# Changing an antibody Fv against an SCP2 domain-containing protein

The target is an SCP2 domain-containing protein from Actinomycetota.

Target sequence: MANFLTDEWFDAMIERAAGTIASPVITMTLQQTVTTDSTVVWHTIIAGGTVQIVRGEAATADVRLVTNLATAKGINDGTVSAQRAFLDGELQIGGDLNALMAAREALAGLTLFTP

Starting Fv, with VH and VL each numbered sequentially: VH: QVQLVQSGAEMKKPGSSVKVSCKASGGTLSYYAVDWVRQAPGQGLEWMGGIFVFFGAAKYAEKFQGRLTITADRATNTAYMELSSLRFEDTAIYYCARGVSKFYPNSAMAYWGQGTLVTVSS VL: DIVMTQSPLSLPVTPGEPASISCRSNQSLKGFDGRNYLNWYLQRPGQSPQVLIYFASRRFPGVPDRFSGSGSGTDFTLKISRVEAEDVGVYYCMQSPQYPRTFGPGTKVDIK

The predicted pose of the binder on its target:
């Protein structure tokens, strides 16, 4: 199992996203940011029936998620609920939330907040 | 362009409840936080609670826990507060406000309703 | 709970002169995204509050550029470079990185 947010972890996530089939009518970009000393950013593009993870900031995003490293680690290892983190202010998510809901199946296992 | 219009003034007796509505036009509440703030005569602003409308997730200041309920109806673009077990010190103007940005739901309260005077007297 | 203080609580001003209001918190207002979640409001007599500044220094659209905000962490300042008669009212700071949201006590700005 690759350690969270390492190059190996991202390689695995990029491969997993490439293997995901999405509805061709769903189009959205989700940006995820984990704040650390060097801050880690990546985005997920759903378009044309495919899912793609790209490291770095998106030019535009429909939905943005921001959290801290401790919270992100806890969500990733299952010790922290994303919904509780949101309610407690340890995770921010906002934007076109209807687009997020429409994309929830394609995003499963690819995001720190599954609605 | 976003306008918040609140329900009218209320005269209430101690021990009763009041429900104040806050209807938005010119923009949706759905992706935003809506907060309720009150101001007693001659006093400053006091945050009572708020709701993140899309998820229906409400938070309350501790002093109002148990007697304040905040809800929203996305279909009618309206938020509500209900305060029960009213006391004389609950006499105040009650404001609703919507956030500035759907991307930063914990940022400023940008759009404010006109206020609703609630007077509690015997 | 985050406690907000303001100074001064009363500020008599002469139109045309600068004014400055201080706001302090007992905890950092930096969110984990590095932004300062400090907001400034003006309540003119008989009116609802209106937002002036958010993220410590960003003016809300339509707010005149004579209003500026600065500061970071626990110490923040609102400045009015040249006070106008319409600037009379009560100025509140508010923190928003944490629930419950809390306001400062207000600074009443009046013409001398």
């Amino acid at each position: 199992m690759a350690n969270f947010l390492t190059d190996e972890w991202f390689d695995a996530m990029i491969e997993r996203a490439a293997g995901t089939i999405a509805s061709p009518v769903i189009t959205m970009t989700l940006q995820q940011t984990v704040t650390t000393d060097s801050t880690v950013v990546w985005h997920t593009i759903i378009a044309g029936g495919t899912v793609q993870i790209v490291r770095g900031e998106a030019a535009t995003a429909d939905v943005r998620l921001v959290t801290n490293l401790a919270t992100a680690k806890g969500i990733n290892d299952g010790t922290v609920s994303a919904q509780r983190a949101f309610l407690d202010g340890e995770l921010q998510i906002g934007g076109d939330l209807n687009a997020l809901m429409a994309a929830r199946e394609a995003l499963a296992g690819l995001t720190l907040f599954t609605p | 362009q976003v306008q918040l219009v609140q329900s009218g003034a209320e005269m209430k007796k101690p021990g009763s409840s009041v429900k104040v509505s806050c209807k938005a036009s010119g923009g949706t509440l759905s992706y935003y936080a809506v907060d309720w703030v009150r101001q007693a005569p001659g006093q400053g602003l006091e945050w009572m609670g708020g709701i993140f409308v899309f998820f229906g997730a409400a938070k309350y200041a501790e002093k109002f826990q148990g007697r304040l309920t905040i809800t929203a109806d996305r279909a009618t673009n309206t938020a509500y507060m209900e305060l029960s077990s009213l006391r004389f010190e609950d006499t105040a103007i009650y404001y609703c406000a919507r956030g500035v940005s759907k991307f930063y739901p914990n940022s400023a309260m940008a759009y404010w309703g006109q206020g609703t005077l609630v007077t509690v007297s015997s | 709970d985050i406690v907000m203080t303001q100074s001064p609580l009363s500020l008599p001003v002469t139109p045309g002169e600068p004014a400055s209001i201080s706001c302090r918190s007992n905890q950092s207002l930096k969110g984990f995204d590095g932004r300062n979640y400090l907001n400034w409001y003006l309540q003119r007599p008989g009116q609802s509050p209106q937002v002036l500044i958010y993220f410590a220094s960003r003016r809300f659209p339509g707010v005149p550029d004579r209003f500026s905000g600065s500061g970071s962490g626990t110490d923040f300042t609102l400045k009015i470079s040249r006070v106008e008669a319409e600037d009379v009212g009560v100025y509140y700071c508010m923190q928003s990185p944490q629930y419950p949201r809390t306001f400062g006590p207000g600074t009443k700005v009046d013409i001398k």

All structures and binding effects described here are predicted by computation, and none has been measured.

## VH p.Tyr31Asn

In the VH p.Tyr31Asn variant, predicted recognition of the target is poorer. Tyr31, in CDR-H1, lies against target Asp96, Leu97 and Asn98 and hydrogen-bonds to the two polar residues. The shorter asparagine only grazes target Gly95 and Leu97, so lost reach probably explains the cost. The starting Fv remains the current lead.

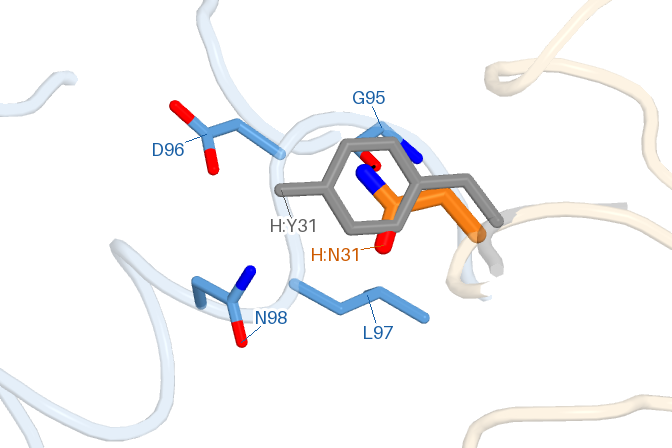
VH p.Tyr31Asn beside target Gly95 to Asn98, with the old side chain gray, the new one orange and target residues blue. These views use one predicted model apiece and draw its polar contacts as dashes; only those that persist from model to model count as bonds in the text.

## VL p.Phe32Tyr/p.Tyr37Phe

Engagement of the target by the VL p.Phe32Tyr/p.Tyr37Phe variant is predicted to wane sharply. These changes move a hydroxyl between two CDR-L1 rings. Tyr32 gains hydrogen bonds to target Asn68 and Glu90 but gives up packing against Val66, Leu91 and Gln92. VL Phe37 cannot keep the hydrogen bond to target Gln92. The new bonds apparently fail to repay these losses, though either change could be responsible. Neither is kept.

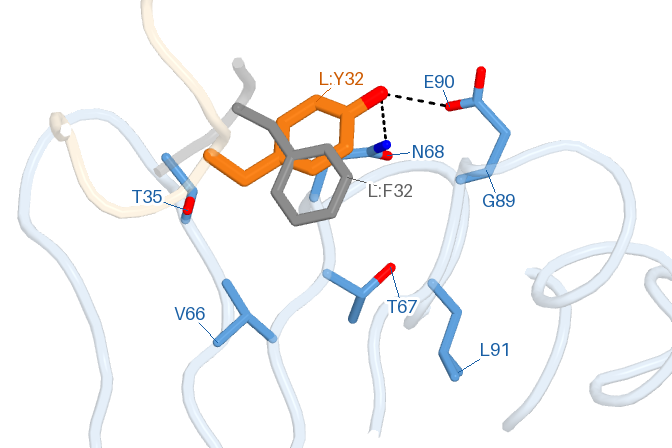
VL p.Phe32Tyr among target residues including Val66, Asn68, Glu90 and Leu91.

## VH p.Ala57Leu

The modelled interaction between the target and the VH p.Ala57Leu variant is essentially unaffected. In CDR-H2, alanine just brushes target Leu87, whereas leucine rests against both Gln83 and Leu87. There seems to be room here, but little reward for filling it. The current lead keeps alanine.

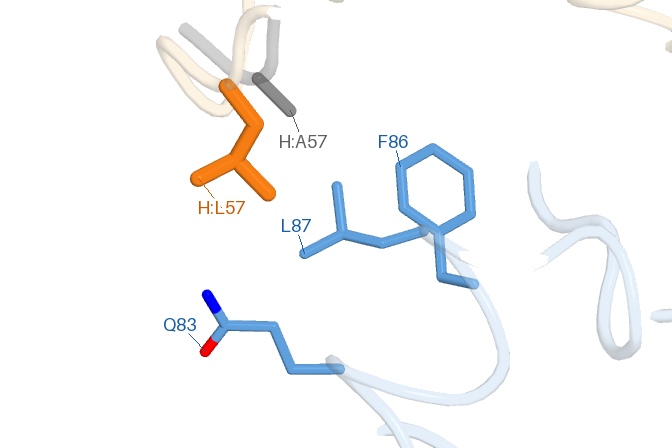
VH p.Ala57Leu with target Gln83, Phe86 and Leu87.

## VH p.Tyr31Lys/p.Phe55Tyr/p.Pro105Phe

VH p.Tyr31Lys/p.Phe55Tyr/p.Pro105Phe is a large loss for predicted binding. No reliable pose emerges, so we can reason only from the old contacts. Lysine removes the ring that covers target Asp96 to Asn98. Tyrosine adds a hydroxyl where CDR-H2 meets the hydrophobic target residues Phe86, Leu97 and Phe113. Phenylalanine replaces a rigid CDR-H3 proline near target Ile93. Any of these could hurt, and all are dropped.

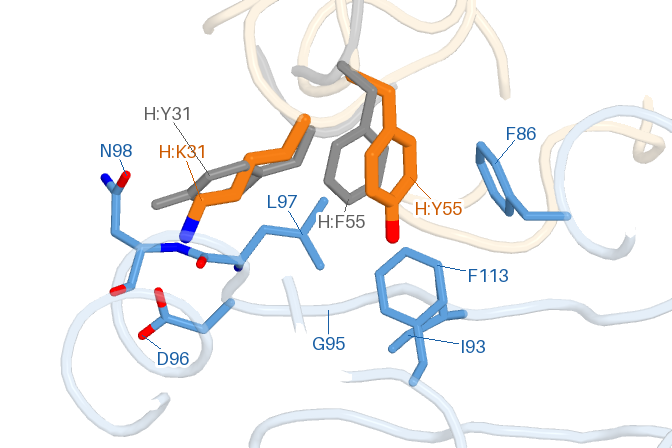
VH p.Tyr31Lys/p.Phe55Tyr laid onto the earlier design's pose, near target Phe86, Asp96, Leu97 and Phe113.

## VH p.Phe52Met/p.Phe54Leu

VH p.Phe52Met/p.Phe54Leu greatly weakens computed binding. In CDR-H2, Phe52 sits against target Phe86 and Leu97, and Phe54 against target Leu97, Asn98 and Met101. The variant cannot be placed with confidence. Since both replacements are hydrophobic, the size or flat shape of at least one ring probably matters. Both phenylalanines stay.

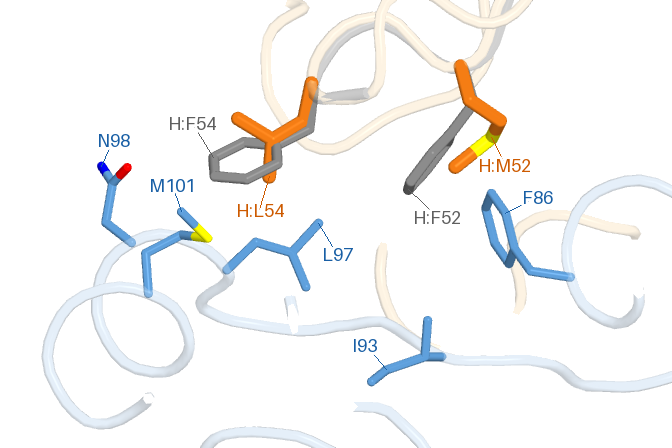
VH p.Phe52Met/p.Phe54Leu superimposed on the earlier design's pose, with target Phe86, Leu97, Asn98 and Met101.

## VH p.Tyr31Asn/p.Phe103Asn and VL p.Gly31Arg

In the variant combining VH p.Tyr31Asn/p.Phe103Asn with VL p.Gly31Arg, predicted recognition of the target is better. In CDR-H3, Phe103 lies over target Arg64, Gly94 and Gly95. Asparagine instead hydrogen-bonds to the backbone of target Ile93 and Gly95 and contacts Leu97; a small amide is a natural partner for exposed backbone. In CDR-L1, Arg31 forms a salt bridge with target Glu90, where glycine offers no stable contact.

Neighbours shift too. VH Tyr104 gains target Gln92 and VH Pro105 gains target Phe86, while VH Lys102 leaves target Gly95 and VH Phe55 leaves target Leu97. VH Asn31 again makes little contact. Because it is unfavorable alone, the gain likely comes from one or both of its companions. All three changes enter the current lead.

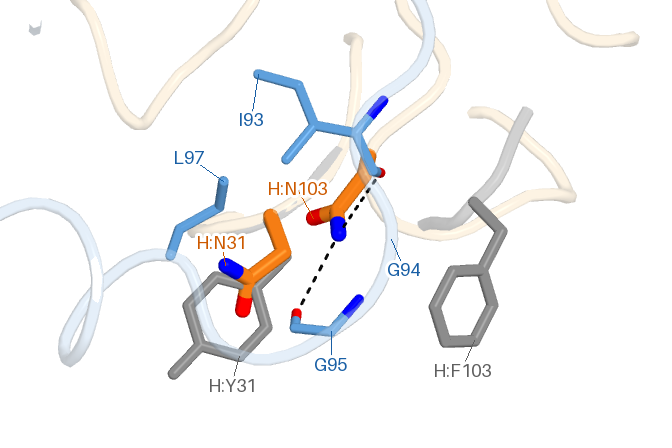
VH p.Tyr31Asn/p.Phe103Asn near target Ile93, Gly94, Gly95 and Leu97, with the old binder laid onto the new pose.

## VH p.Phe55Leu

Engagement of the target by the VH p.Phe55Leu variant is expected to fall steeply. Phe55 nestles against target Phe86 and Phe113, and with leucine there is no dependable pose. This single change isolates the position and suggests that a smaller aliphatic side chain cannot replace the ring in this aromatic cluster. Phe55 stays.

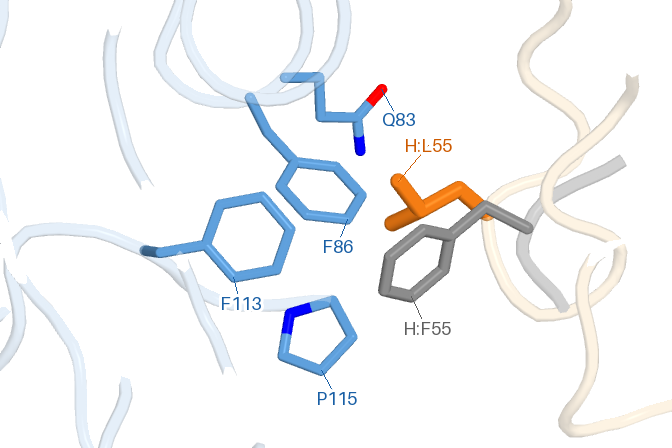
VH p.Phe55Leu with target Gln83, Phe86, Phe113 and Pro115.

## VL p.Tyr99His/p.Arg101Lys

The predicted interaction between the target and the VL p.Tyr99His/p.Arg101Lys variant benefits. Tyr99, in CDR-L3, contacts target Leu87 and hydrogen-bonds to its backbone, whereas histidine only skims Leu87 and Asp88. Neither residue at VL position 101 holds a lasting target contact.

Elsewhere, VH Phe55 regains target Leu97 and VH Ala57 meets target Gln83, while VH Lys59 loses its packing with target Leu87. CDR-H2 may settle more favorably, but the contacts do not clearly explain the gain. Both changes join the current lead.

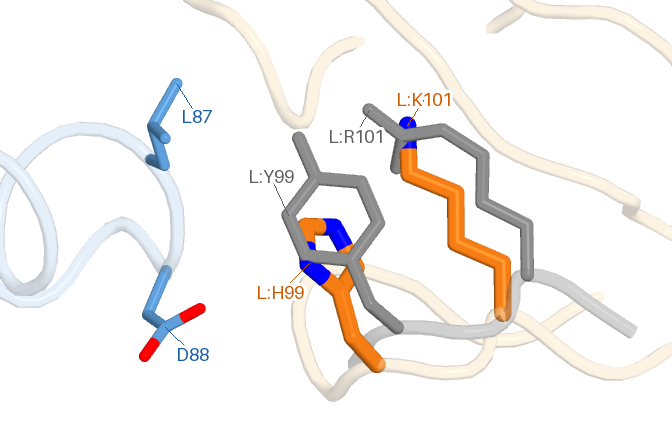
VL p.Tyr99His/p.Arg101Lys with target Leu87 and Asp88.

## VH p.Phe54Tyr/p.Phe55Leu and VL p.Pro97Ala

VH p.Phe54Tyr/p.Phe55Leu with VL p.Pro97Ala is a loss for modelled binding. Tyr54 still covers target Leu97 and Met101 and adds a hydrogen bond to Asn98. VH position 55, however, goes from touching target Phe86, Ile93, Leu97, Met101, Phe113 and Pro115 to touching only Gln83 and Phe86. In CDR-L3, Ala97 loses a faint contact with target Asp88. The leucine is the likeliest cause, given its effect alone, and the current lead is unchanged.

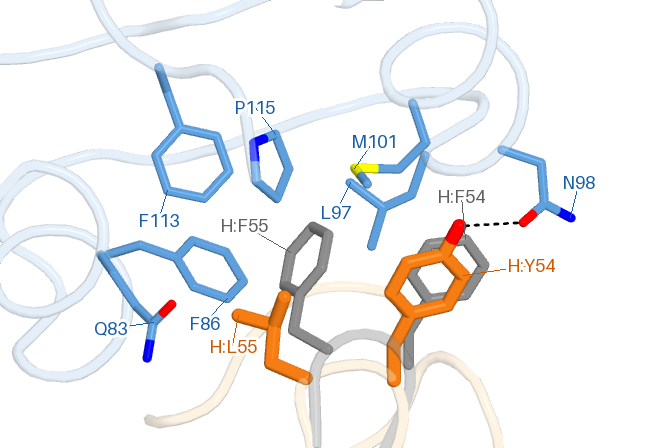
VH p.Phe54Tyr/p.Phe55Leu among target residues including Phe86, Leu97, Asn98, Met101 and Phe113.

## VH p.Tyr104Asn

VH p.Tyr104Asn improves predicted binding. This CDR-H3 tyrosine leans on target Gln92 and hydrogen-bonds to it, while asparagine has no consistent target contact. VL Tyr37 also loses its bond to target Gln92, and VL Phe32 its packing against target Thr35. In return, VH Lys59 recovers packing and a backbone hydrogen bond with target Leu87. Removing bulk may ease the fit of other loops, although the contacts alone do not establish this. The design becomes the current lead.

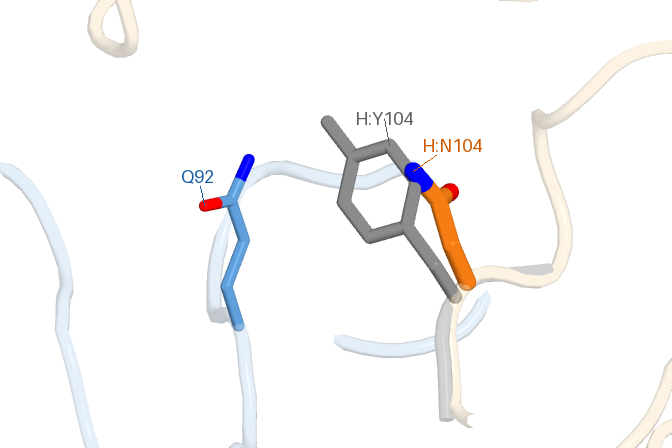
VH p.Tyr104Asn beside target Gln92.

## VH p.Phe55Val

In the VH p.Phe55Val variant, computed recognition of the target is far poorer. Phenylalanine spans target Phe86, Ile93, Leu97, Phe113 and Pro115, but valine reaches only Gln83. VH Ala57 and Lys59 also lose contacts, with target Gln83 and Leu87 respectively. The ring therefore seems to anchor the surrounding loop, and it is retained.

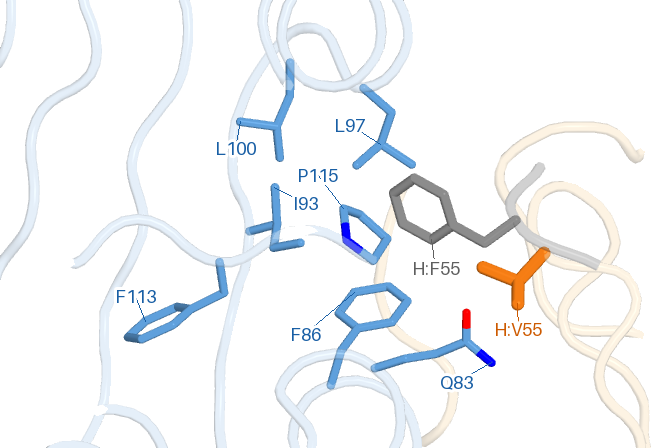
VH p.Phe55Val among target residues including Gln83, Phe86, Ile93, Leu97 and Phe113.

## VH p.Thr28Ser/p.Asn103Tyr

Engagement of the target by the VH p.Thr28Ser/p.Asn103Tyr variant wanes in the prediction. Position 28, in CDR-H1, makes no stable contact either way. Tyr103 preserves the hydrogen bond to the target Gly95 backbone and the contact with Leu97, and adds packing over Gly94 and Gly95. However, VL Arg31 loses a bond to the backbone of target Asp88. The larger ring may nudge the Fv aside, but the two changes are not tested separately. Neither is kept.

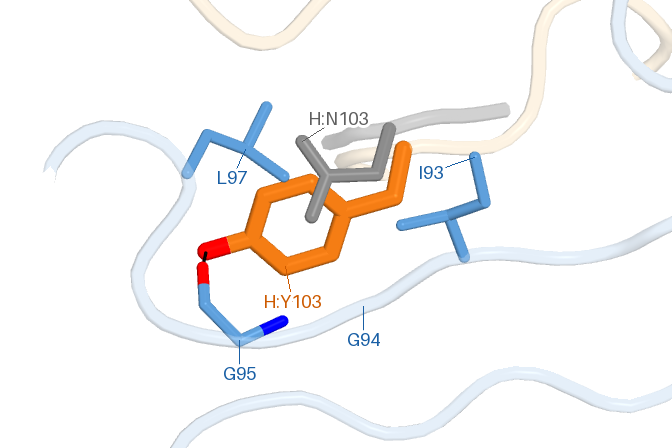
VH p.Asn103Tyr with target Ile93, Gly94, Gly95 and Leu97.

## VL p.Phe32Arg/p.Asp33Glu

The modelled interaction between the target and the VL p.Phe32Arg/p.Asp33Glu variant suffers badly. Phe32 covers target Val66, Thr67, Glu90 and Gln92, whereas arginine meets only Asn68. VL Glu33 keeps the aspartate's hydrogen bond to target Gln92 but loses its packing. CDR-L1 probably needs that close fit over the target's strands. Both changes are discarded.

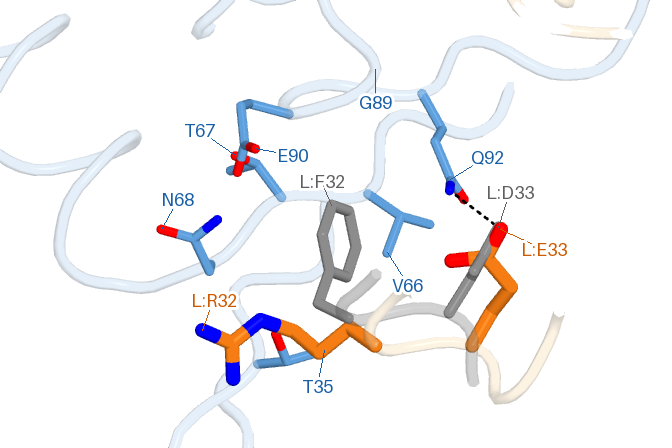
VL p.Phe32Arg/p.Asp33Glu near target Val66, Thr67, Asn68, Glu90 and Gln92.

## VL p.Phe32Trp

VL p.Phe32Trp is predicted to be roughly binding-neutral. Tryptophan retains the phenylalanine's packing partners, adds target Asn68, and hydrogen-bonds to target Glu90 and the Gly89 backbone. Preserved packing may explain the tolerance, while the new bonds may merely replace bonds to water. The current lead keeps Phe32.

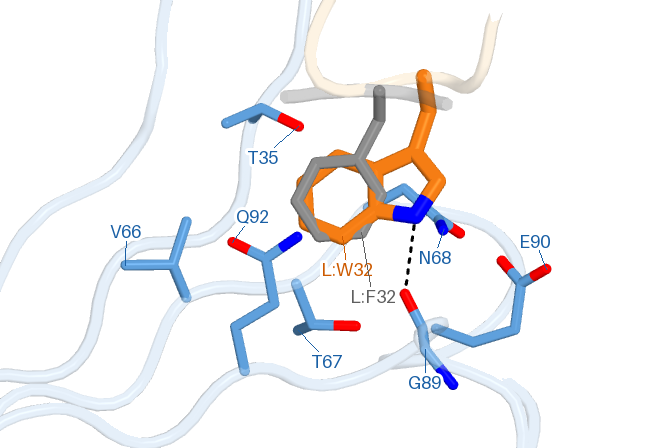
VL p.Phe32Trp near target Val66, Asn68, Gly89, Glu90 and Gln92.

## VH p.Pro105Phe/p.Asn106Tyr and VL p.Asp33Asn

VH p.Pro105Phe/p.Asn106Tyr with VL p.Asp33Asn strongly weakens expected binding. In CDR-H3, Phe105 keeps target Leu87 but loses Phe86. VH Tyr106 preserves the bond to the target Leu87 backbone and adds packing along Leu87 to Gly89. VL Asn33 meets target Gln92 as aspartate does. Meanwhile, VH Phe55 trades target Ile93, Phe113 and Pro115 for Gln83, suggesting that the bulkier CDR-H3 levers it out of its hydrophobic site. None of these changes is carried forward.

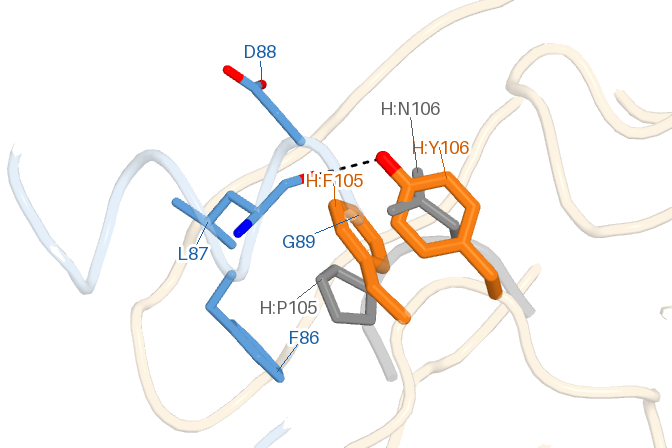
VH p.Pro105Phe/p.Asn106Tyr with target Phe86, Leu87, Asp88 and Gly89.

## VH p.Tyr31Asn/p.Phe103Asn/p.Tyr104Asn and VL p.Gly31Arg/p.Tyr99His/p.Arg101Lys

These accumulated changes give the best design overall. Its interface is confidently modelled, and its predicted binding is far better than that of the starting Fv.

Final sequence: VH: QVQLVQSGAEMKKPGSSVKVSCKASGGTLSNYAVDWVRQAPGQGLEWMGGIFVFFGAAKYAEKFQGRLTITADRATNTAYMELSSLRFEDTAIYYCARGVSKNNPNSAMAYWGQGTLVTVSS VL: DIVMTQSPLSLPVTPGEPASISCRSNQSLKRFDGRNYLNWYLQRPGQSPQVLIYFASRRFPGVPDRFSGSGSGTDFTLKISRVEAEDVGVYYCMQSPQHPKTFGPGTKVDIK

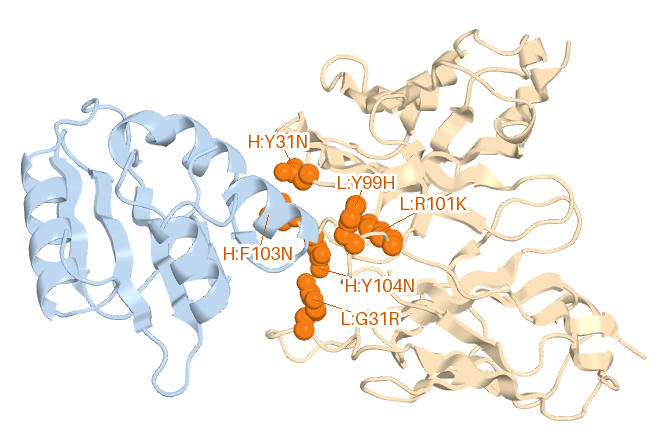
The whole final complex, with the target pale blue, the binder pale orange and side chains that differ from the start as orange spheres.

The predictions favor an aromatic CDR-H2 against the target's hydrophobic patch around Phe86, Leu97 and Phe113. VH Phe55 has the clearest support, since leucine and valine each fare much worse. VH Phe52 and Phe54 are supported only as a pair. VL position 32 suits phenylalanine or tryptophan lying across target Val66, Thr67, Glu90 and Gln92.

Around these rings, the favored design has a compact CDR-H3. VH Asn103 and Asn106 bond to the target backbone at Gly95 and Leu87, VH Pro105 rests on target Phe86 and Leu87, and VH position 104 does better as asparagine than tyrosine. VH Lys59 and VL Arg31 supply positive charges for target Asp88 and Glu90, while VL Asp33 bonds to target Gln92.

The predictions argue against shrinking the CDR-H2 rings, crowding CDR-H3 with aromatics, or trading CDR-L1 packing for polar contacts. Above all, they favor keeping VH Phe55 seated over adding contacts elsewhere.